# SUMO2-like protein and a 70-residue minibinder: a case study in recognition

The target was small ubiquitin-related modifier 2-like, from Felidae.

Target sequence: MGDEKPMEGVKTESNDYSNLKMVGQNASVGQFSIKMHISLSKIMEAYCEQQDLSMRQIRFQSDGQPINATDTPAQLDMEDEDTIMGSRI

Starting binder, the first baseline: DRKPPPPRLTIERKGDRVTFRVEGKAHIDGDVIEAIFTQAVPKNSPEIEKVYRKYLSLFERALARLAANQ

Backbone model:
Amino acid sequence: MGDEKPMEGVKTESNDYSNLKMVGQNASVGQFSIKMHISLSKIMEAYCEQQDLSMRQIRFQSDGQPINATDTPAQLDMEDEDTIMGSRI
Amino acid sequence: DRKPPPPRLTIERKGDRVTFRVEGKAHIDGDVIEAIFTQAVPKNSPEIEKVYRKYLSLFERALARLAANQ
């Protein structure tokens, strides 16, 4: 008898989505619940809208590496609660 | 899947800081993304009113997006 952990698939919001944080330099935080295949540029755009910034005014990094516009959480092997750092250029 | 919760604006004073929080949807290229924005500001900061207006505007935009999708 194998160990059959109940599939929490009924909590698809947890399995289909990641909670990612964008942290800026002015003590602002954007927390986004997005699907793993959605381009990270979408949340970068949402954060910029909230900050009244253009994408050209800010650099986003994950683990110290620049994020490409077409990267997805899945492609970067991001985990729930991972943080993206935003720094003004 | 599930219906997103309605937008909410919260302003909370704790100690020497005021925290602004907006929960809601962000609309990008036809996609709806659930988002929570927060910012904590010292209560005596001259920037309190500016941050309040920013968060009020964000809340109003989230409400407009919800109305457009209902």

Every structure and every change in binding described here was computed by a model; none was measured in an experiment.

## 1. D1Y + R2S + I28L

Three mutations were made to the starting binder. D1 and R2, in the loop at its beginning, had no steady contact with the target. I28, in the binder's second strand, packed against the target's K42. Seemingly, the candidate's predicted affinity was the same as the baseline's, and the baseline stayed. Y1 and S2 still met nothing, and L28 lost its hold on K42. That contact was probably worth little here, since losing it changed so little.

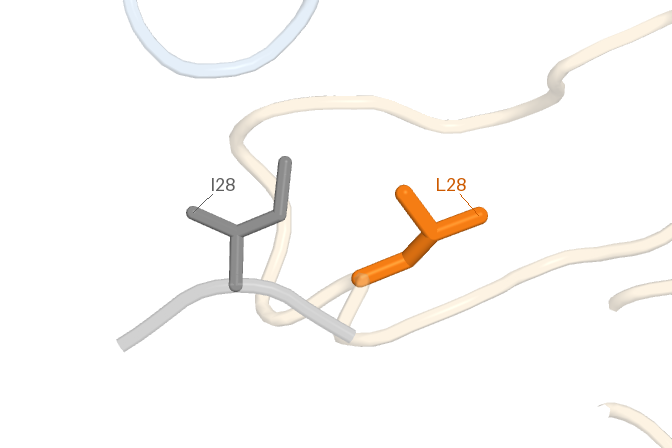
The I28L site, with the old binder laid onto the new pose: old side chain gray, new one orange, and no target residue (blue in these close-ups) near enough to be drawn. Each close-up shows one of several predicted models, with close polar atoms joined by dashes; the text follows the consensus of the predictions, so the two can differ.

## 2. I28Q + T38S + R61N

I28 again packed on the target's K42. T38, in strand 3, paired backbone to backbone with the target's V29, and R61, on helix 1, formed a salt bridge with E49. Against the target, this form was predicted to perform on a par with the baseline, which was kept. Q28 had no steady contact and N61 only grazed E49, while S38 kept the backbone pairing. The binder's V32 now packed on the target's I34 and I43, and I33 moved from I34 to Y17. The new apolar contacts may have offset the lost charge pair.

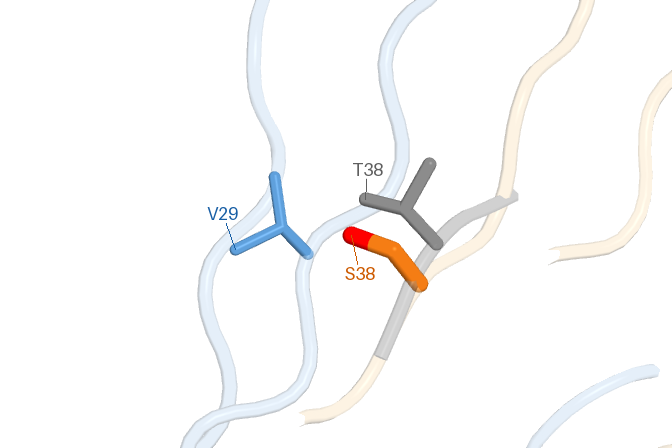
The T38S site beside the target's V29.

## 3. E34V + K43A

E34 sat in the middle of strand 3, its backbone paired with that of the target's S33. K43, in a loop, touched nothing on the target. Swapping in both mutations was predicted to leave a far stronger binder, and the candidate became the new baseline. V34 kept the backbone pairing and also packed on S33. On the helix, Y55 exchanged a side-chain hydrogen bond to Q50 for a backbone one and packed there too, and L58 reached D52. Q39 lost its contacts with N26 and S28. Valine, branched and apolar, generally suits a strand better than glutamate, which may explain part of the gain; K43A was not tested separately.

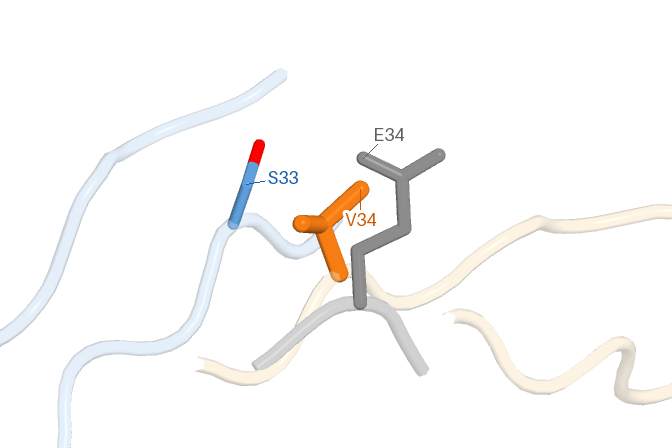
The E34V site beside the target's S33.

## 4. A40T + K50A + K54R

A40, at the end of strand 3, only brushed the target's A27. K50, on helix 1, was free of the target, while K54, one turn along, held a salt bridge with D52. A40T + K50A + K54R on the binder: binding predicted up against the baseline, by a plain margin, so all three mutations were carried forward. T40 lightly touched N26 and A27, and A50 met nothing. R54 kept the salt bridge and added packing on D52. The backbone of A68 gained a hydrogen bond to K42, though Y55 no longer packed on Q50. Arginine's larger charged group probably helped at D52, but the three mutations cannot be separated.

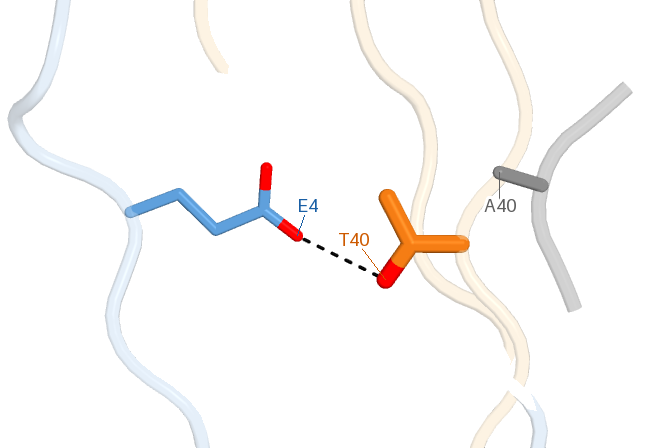
The A40T site, with the target's E4 drawn.

## 5. I28V + Q39E + E47D

I28 packed on the target's K42. Q39, near the end of strand 3, lay loosely against N26, A27 and S28, and E47 sat in a loop away from the target. Seemingly, the candidate's affinity was lower than the baseline's, a plain predicted loss, and the baseline stayed. V28 still packed on K42, E39 still only skimmed A27 and S28, and D47 touched nothing. The one clear loss was the hydrogen bond from the backbone of A68 to K42. It may have contributed, but the contacts do not settle the matter.

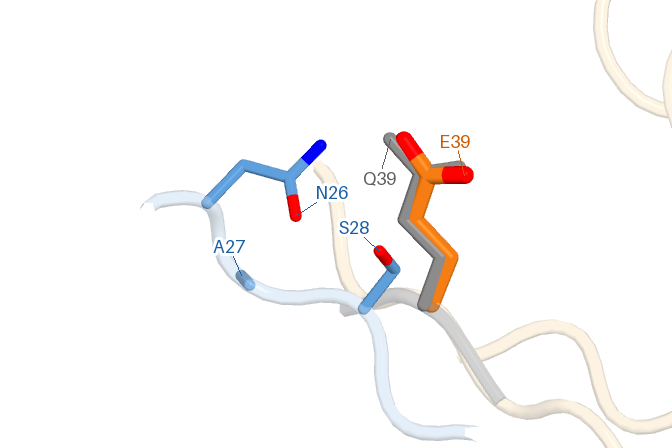
The Q39E site beside the target's N26, A27 and S28.

## 6. Q39E + V51I + F59P

Q39 had the same loose contacts as before, and V51, on helix 1, had none. F59, further along that helix, packed on the target's Q50 and made a backbone hydrogen bond to it. Against the target, this form was predicted to perform worse than the baseline, which was retained. E39 now packed on S28, and I51 remained out of contact. P59 packed on Q50 without the hydrogen bond. Elsewhere, V34 lost S33, F37 lost Y47, and R54 gave up its salt bridge with D52 for a hydrogen bond to the backbone of Q50. Proline fits poorly inside a helix, a likely source of some of the disturbance.

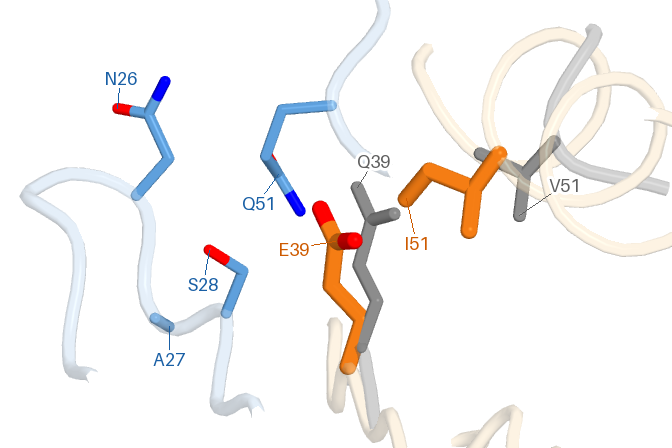
The Q39E and V51I sites, with the target's N26, A27, S28 and Q51.

## 7. D31L + V34Q + Y55L

D31, at the start of strand 3, made a salt bridge with the target's K35, a hydrogen bond to H37 and packing contacts with K35 and I38. V34 paired with S33 and packed on it, and Y55 made a backbone hydrogen bond to Q50. Swapping in these three mutations was predicted to leave a far weaker binder, so the baseline did not change. L31 still packed on K35 and I38 but lost both polar contacts. Q34 kept only the backbone pairing, and L55 kept its hydrogen bond. L66 also lost I43. Leucine cannot answer a lysine's charge, which probably accounts for part of the loss.

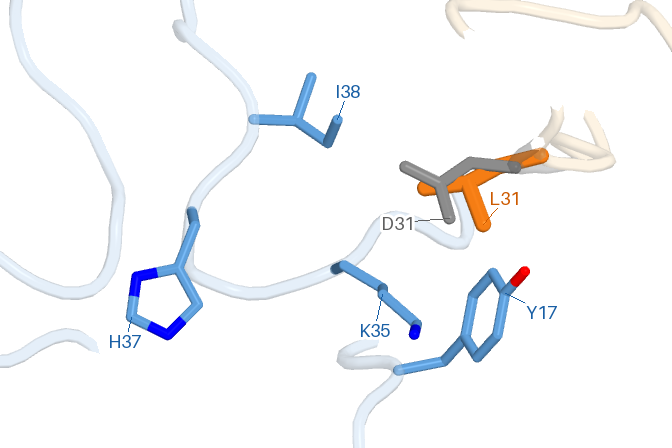
The D31L site beside the target's Y17, K35, H37 and I38.

## 8. I28E + T40N + A68G

I28 packed on the target's K42, T40 brushed N26 and A27, and A68, in the closing loop, made a backbone hydrogen bond to K42. I28E + T40N + A68G on the binder: binding predicted far down against the baseline, which stayed in place. E28 and G68 had no steady contact, while N40 touched much what T40 had. The whole pose shifted: V32 gave up its backbone hydrogen bond to Y17 and packed on I34 and I43, I33 moved from I34 to Y17, and V34 lost its packing on S33. The lost anchoring at K42 may have allowed the shift, though no single mutation can be blamed.

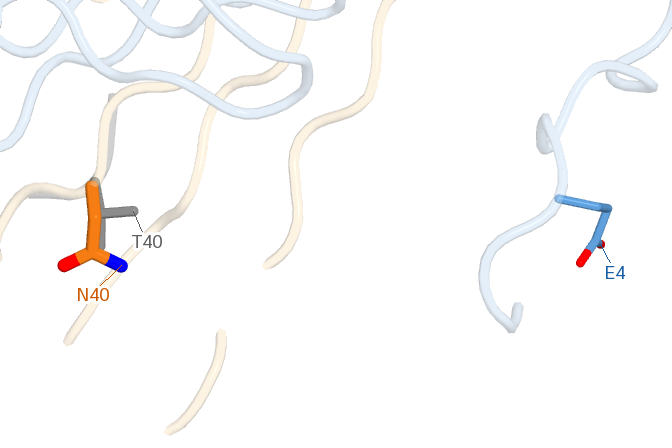
The T40N site, with the target's E4 drawn.

## 9. I28L + I36E + F59D

I28 packed on K42, and I36, in strand 3, paired through its backbone with the target's Q31. F59 packed on Q50 and made a backbone hydrogen bond to it. Seemingly, the candidate's affinity was much lower than the baseline's, again by prediction, and the baseline stood. L28 packed on I38 and K42, and E36 kept its pairing, but D59 touched nothing. F37 gained A46 and Q39 gained S28, while V34 lost S33 and R54 lost its salt bridge with D52. Small, charged aspartate could not replace phenylalanine's broad apolar packing, a probable part of the cause.

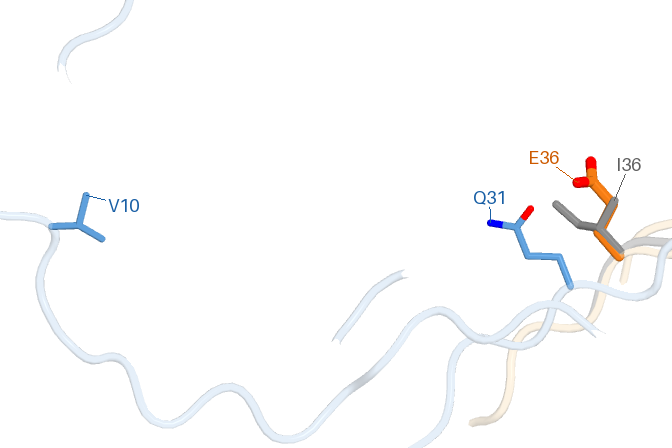
The I36E site beside the target's V10 and Q31.

## 10. A35P + L58K + F59N

A35, in strand 3, packed on the target's F32. On the helix, L58 packed on Q50 and D52, and F59 held Q50 as before. Against the target, this form was predicted to perform far worse than the baseline, which was kept. P35 still packed on F32, and K58 packed on Q50 and gained a salt bridge with D52, but N59 made no contact. V34 lost both its backbone pairing with S33 and its packing there, and V32 lost its hydrogen bond to Y17. Proline tends to interrupt strand pairing, which may be why its neighbors let go.

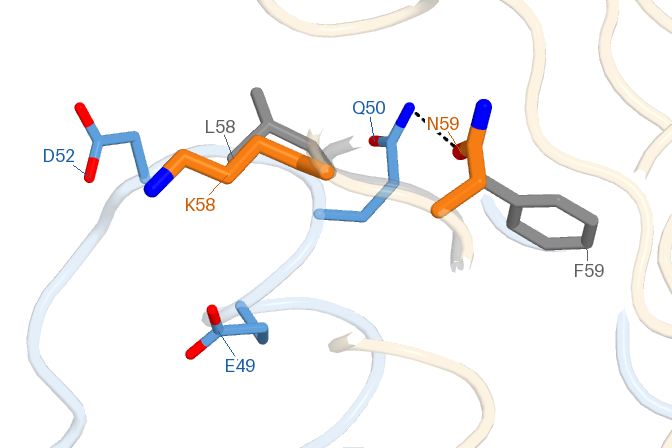
The L58K and F59N sites beside the target's E49, Q50 and D52.

## 11. F37I + Y55D + L66A

F37, in strand 3, packed on the target's G30, F32, Y47 and Q50. Y55 made its backbone hydrogen bond to Q50, and L66, late in helix 1, packed on F32, K42, I43 and A46. Swapping in the three mutations was predicted to leave a far weaker binder, and the baseline remained. The model could not place this candidate reliably on the target, so its new contacts cannot be described. The loss of large apolar side chains at 37 and 66 is a plausible reason.

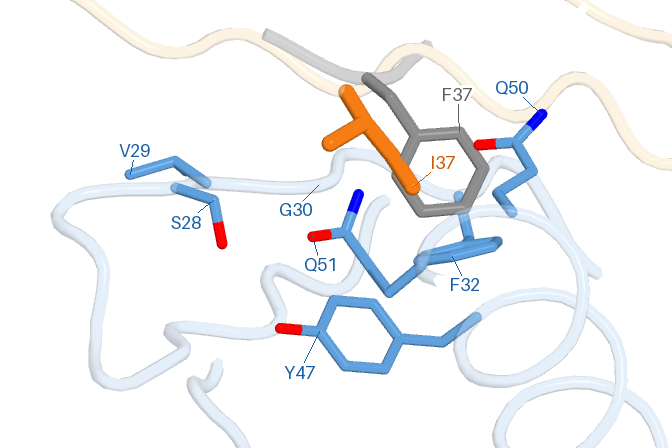
The F37I site, with the target's S28, V29, G30, F32, Y47, Q50 and Q51.

## 12. Q39E + E47D

This pair had appeared earlier together with I28V. Q39 still lay loosely on N26, A27 and S28, and E47 was clear of the target. Q39E + E47D on the binder: binding predicted down against the baseline, which was not replaced. E39 skimmed A27 and S28, and D47 met nothing. Y55 gained packing on Q50, while A68 lost its hydrogen bond to K42. The earlier loss therefore did not depend on I28V, but these faint contacts do not explain it.

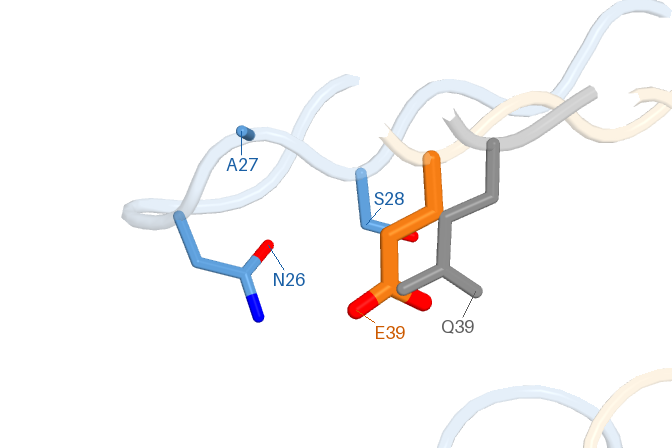
The Q39E site, without I28V, beside the target's N26, A27 and S28.

## 13. H27R + Q39E + S57I

H27, in strand 2, and S57, on helix 1, had no steady contact with the target; Q39 had its usual light ones. Seemingly, the candidate's affinity was higher than the baseline's, a plain predicted gain, and it became the new baseline. R27 and I57 still did not touch the target, but E39 now packed on A27 and S28. R54 exchanged its salt bridge with D52 for packing on Q50 and Q51 and a backbone hydrogen bond to Q50, while Y55 and F59 lost theirs. The broader packing by R54 may have helped. Q39E had been part of three weaker candidates, so it cannot be credited alone.

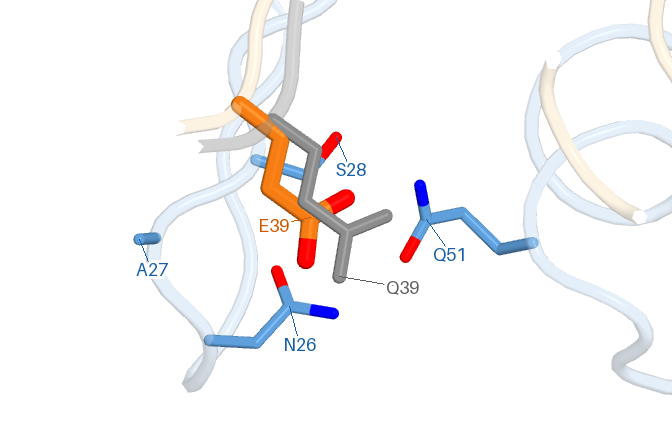
The Q39E site, alongside H27R and S57I, with the target's N26, A27, S28 and Q51.

## 14. A35G + R61K

A35 packed on the target's F32, and R61, on helix 1, packed on E49. Against the target, this form was predicted to perform far worse than the baseline, which was retained. No dependable pose emerged, so neither new residue's contacts can be stated. Lysine preserved the charge at 61, whereas glycine is flexible and generally poor in strands, so A35G is the likelier culprit, though unproven.

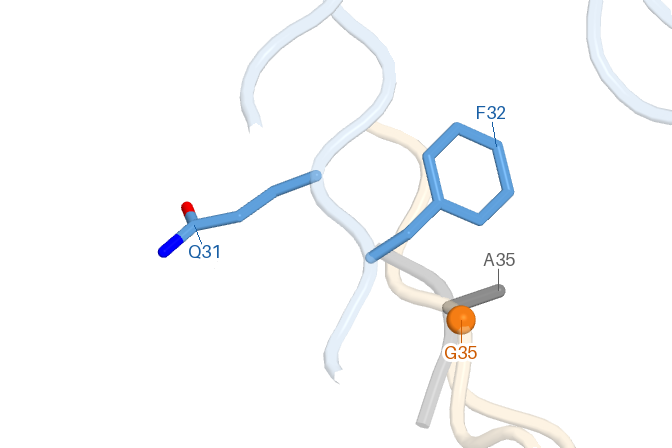
The A35G site beside the target's Q31 and F32.

## 15. L58R + A62Y + Q70H

L58 packed on the target's Q50 and D52, A62 on A46 and E49, and Q70, at the binder's end, just reached K42. Swapping in these mutations was predicted to leave a far weaker binder, and the baseline stayed. R58 formed a salt bridge with D52. Y62 packed on E45, A46 and E49 and hydrogen-bonded to the backbone of K42 and A46, while H70 lost touch. Yet R61 lost E49, R65 lost its packing on E45 and E39 lost A27. The bulky tyrosine may have crowded its neighbors.

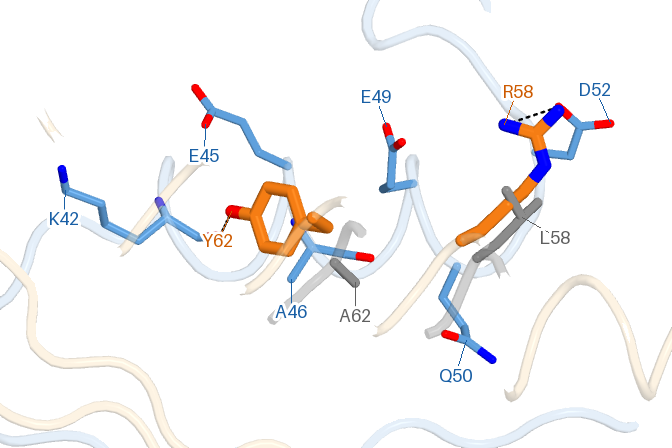
The L58R and A62Y sites, with the target's K42, E45, A46, E49, Q50 and D52.

## 16. A35Q + I36L + E39Q

A35 packed on F32, I36 paired through its backbone with Q31, and E39 packed on A27 and S28. A35Q + I36L + E39Q on the binder: binding predicted far down against the baseline, which held. Q35 hydrogen-bonded to the target's N19 and S33 and paired with Q31, L36 kept its pairing, and Q39 hydrogen-bonded to the backbone of N26. The pose had shifted, however, and I28 lost K42, V32 lost Y17 and I33 lost I34. Long, polar glutamine probably suited the place of small alanine badly, despite its new hydrogen bonds.

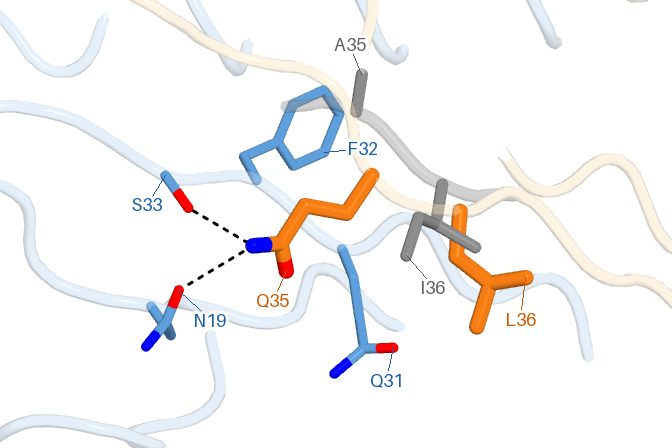
The A35Q and I36L sites beside the target's N19, Q31, F32 and S33.

## 17. L58F + R65I

L58 packed on Q50 and D52. R65, late in helix 1, packed on the target's E45 and formed a salt bridge with E49. Seemingly, the candidate's affinity was lower than the baseline's, a plain predicted loss, and the baseline stayed. F58 scarcely met Q50, and I65 met nothing. In a shifted pose, I28 packed on E45 and A46 and D29 paired with K42, but D31 lost its salt bridge with K35. Isoleucine could not replace arginine's charge opposite E49, a likely part of the loss.

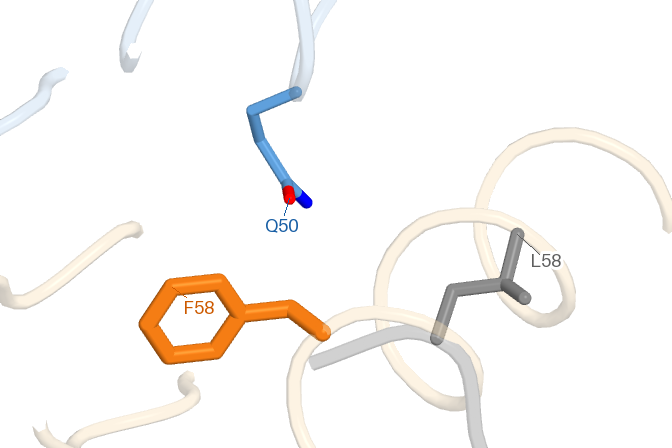
The L58F site beside the target's Q50, with the old binder laid onto the new pose.

## The final design and what the target wants

The best design overall was the candidate with H27R + Q39E + S57I, which also carried E34V, K43A, A40T, K50A and K54R. It was predicted to bind far more strongly than the starting binder.

Final sequence: DRKPPPPRLTIERKGDRVTFRVEGKARIDGDVIVAIFTETVPANSPEIEAVYRRYLILFERALARLAANQ

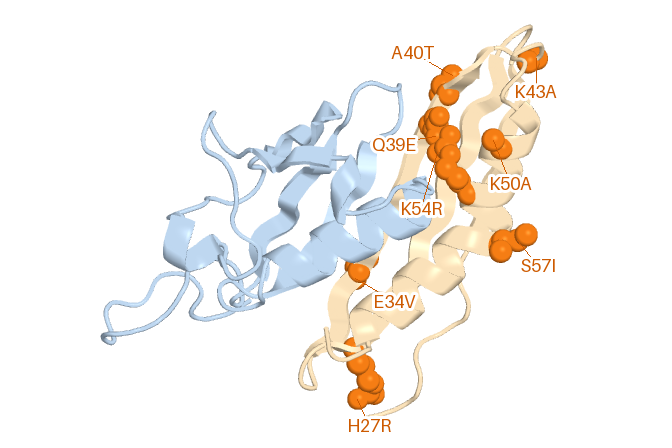
The whole final complex, target pale blue and binder pale orange, with the side chains that differ from the start as orange spheres.

The predictions favor a binder that offers this target two surfaces. The first is strand 3, residues 31 to 39, paired along the target's strand from V29 to S33. There they favor an acid at 31 to meet K35, valine at 34, small alanine at 35, isoleucine at 36 and phenylalanine at 37. Proline, glycine and glutamine at 35 all came in far weaker candidates, as did glutamate and leucine at 36.

The second is helix 1, laid against the target's own helix and D52. Leucine at 58 and 66, phenylalanine at 59 and small alanine at 62 supply the packing. Arginines at 53, 54, 61 and 65 face a patch rich in acids: E45, E49 and D52. Every replacement tried at 58 and 59 came in a weaker candidate, even where a new salt bridge formed with D52.

Most mutations were tested in groups, so these preferences belong to positions only tentatively. Residue 28 looked tolerant at first, and glutamate at 39 appeared in both weaker and stronger candidates. What the predictions advise against is proline or glycine in the pairing strand, polar or charged residues in place of the helix's apolar ones, and new hydrogen bonds bought at the cost of a shifted pose.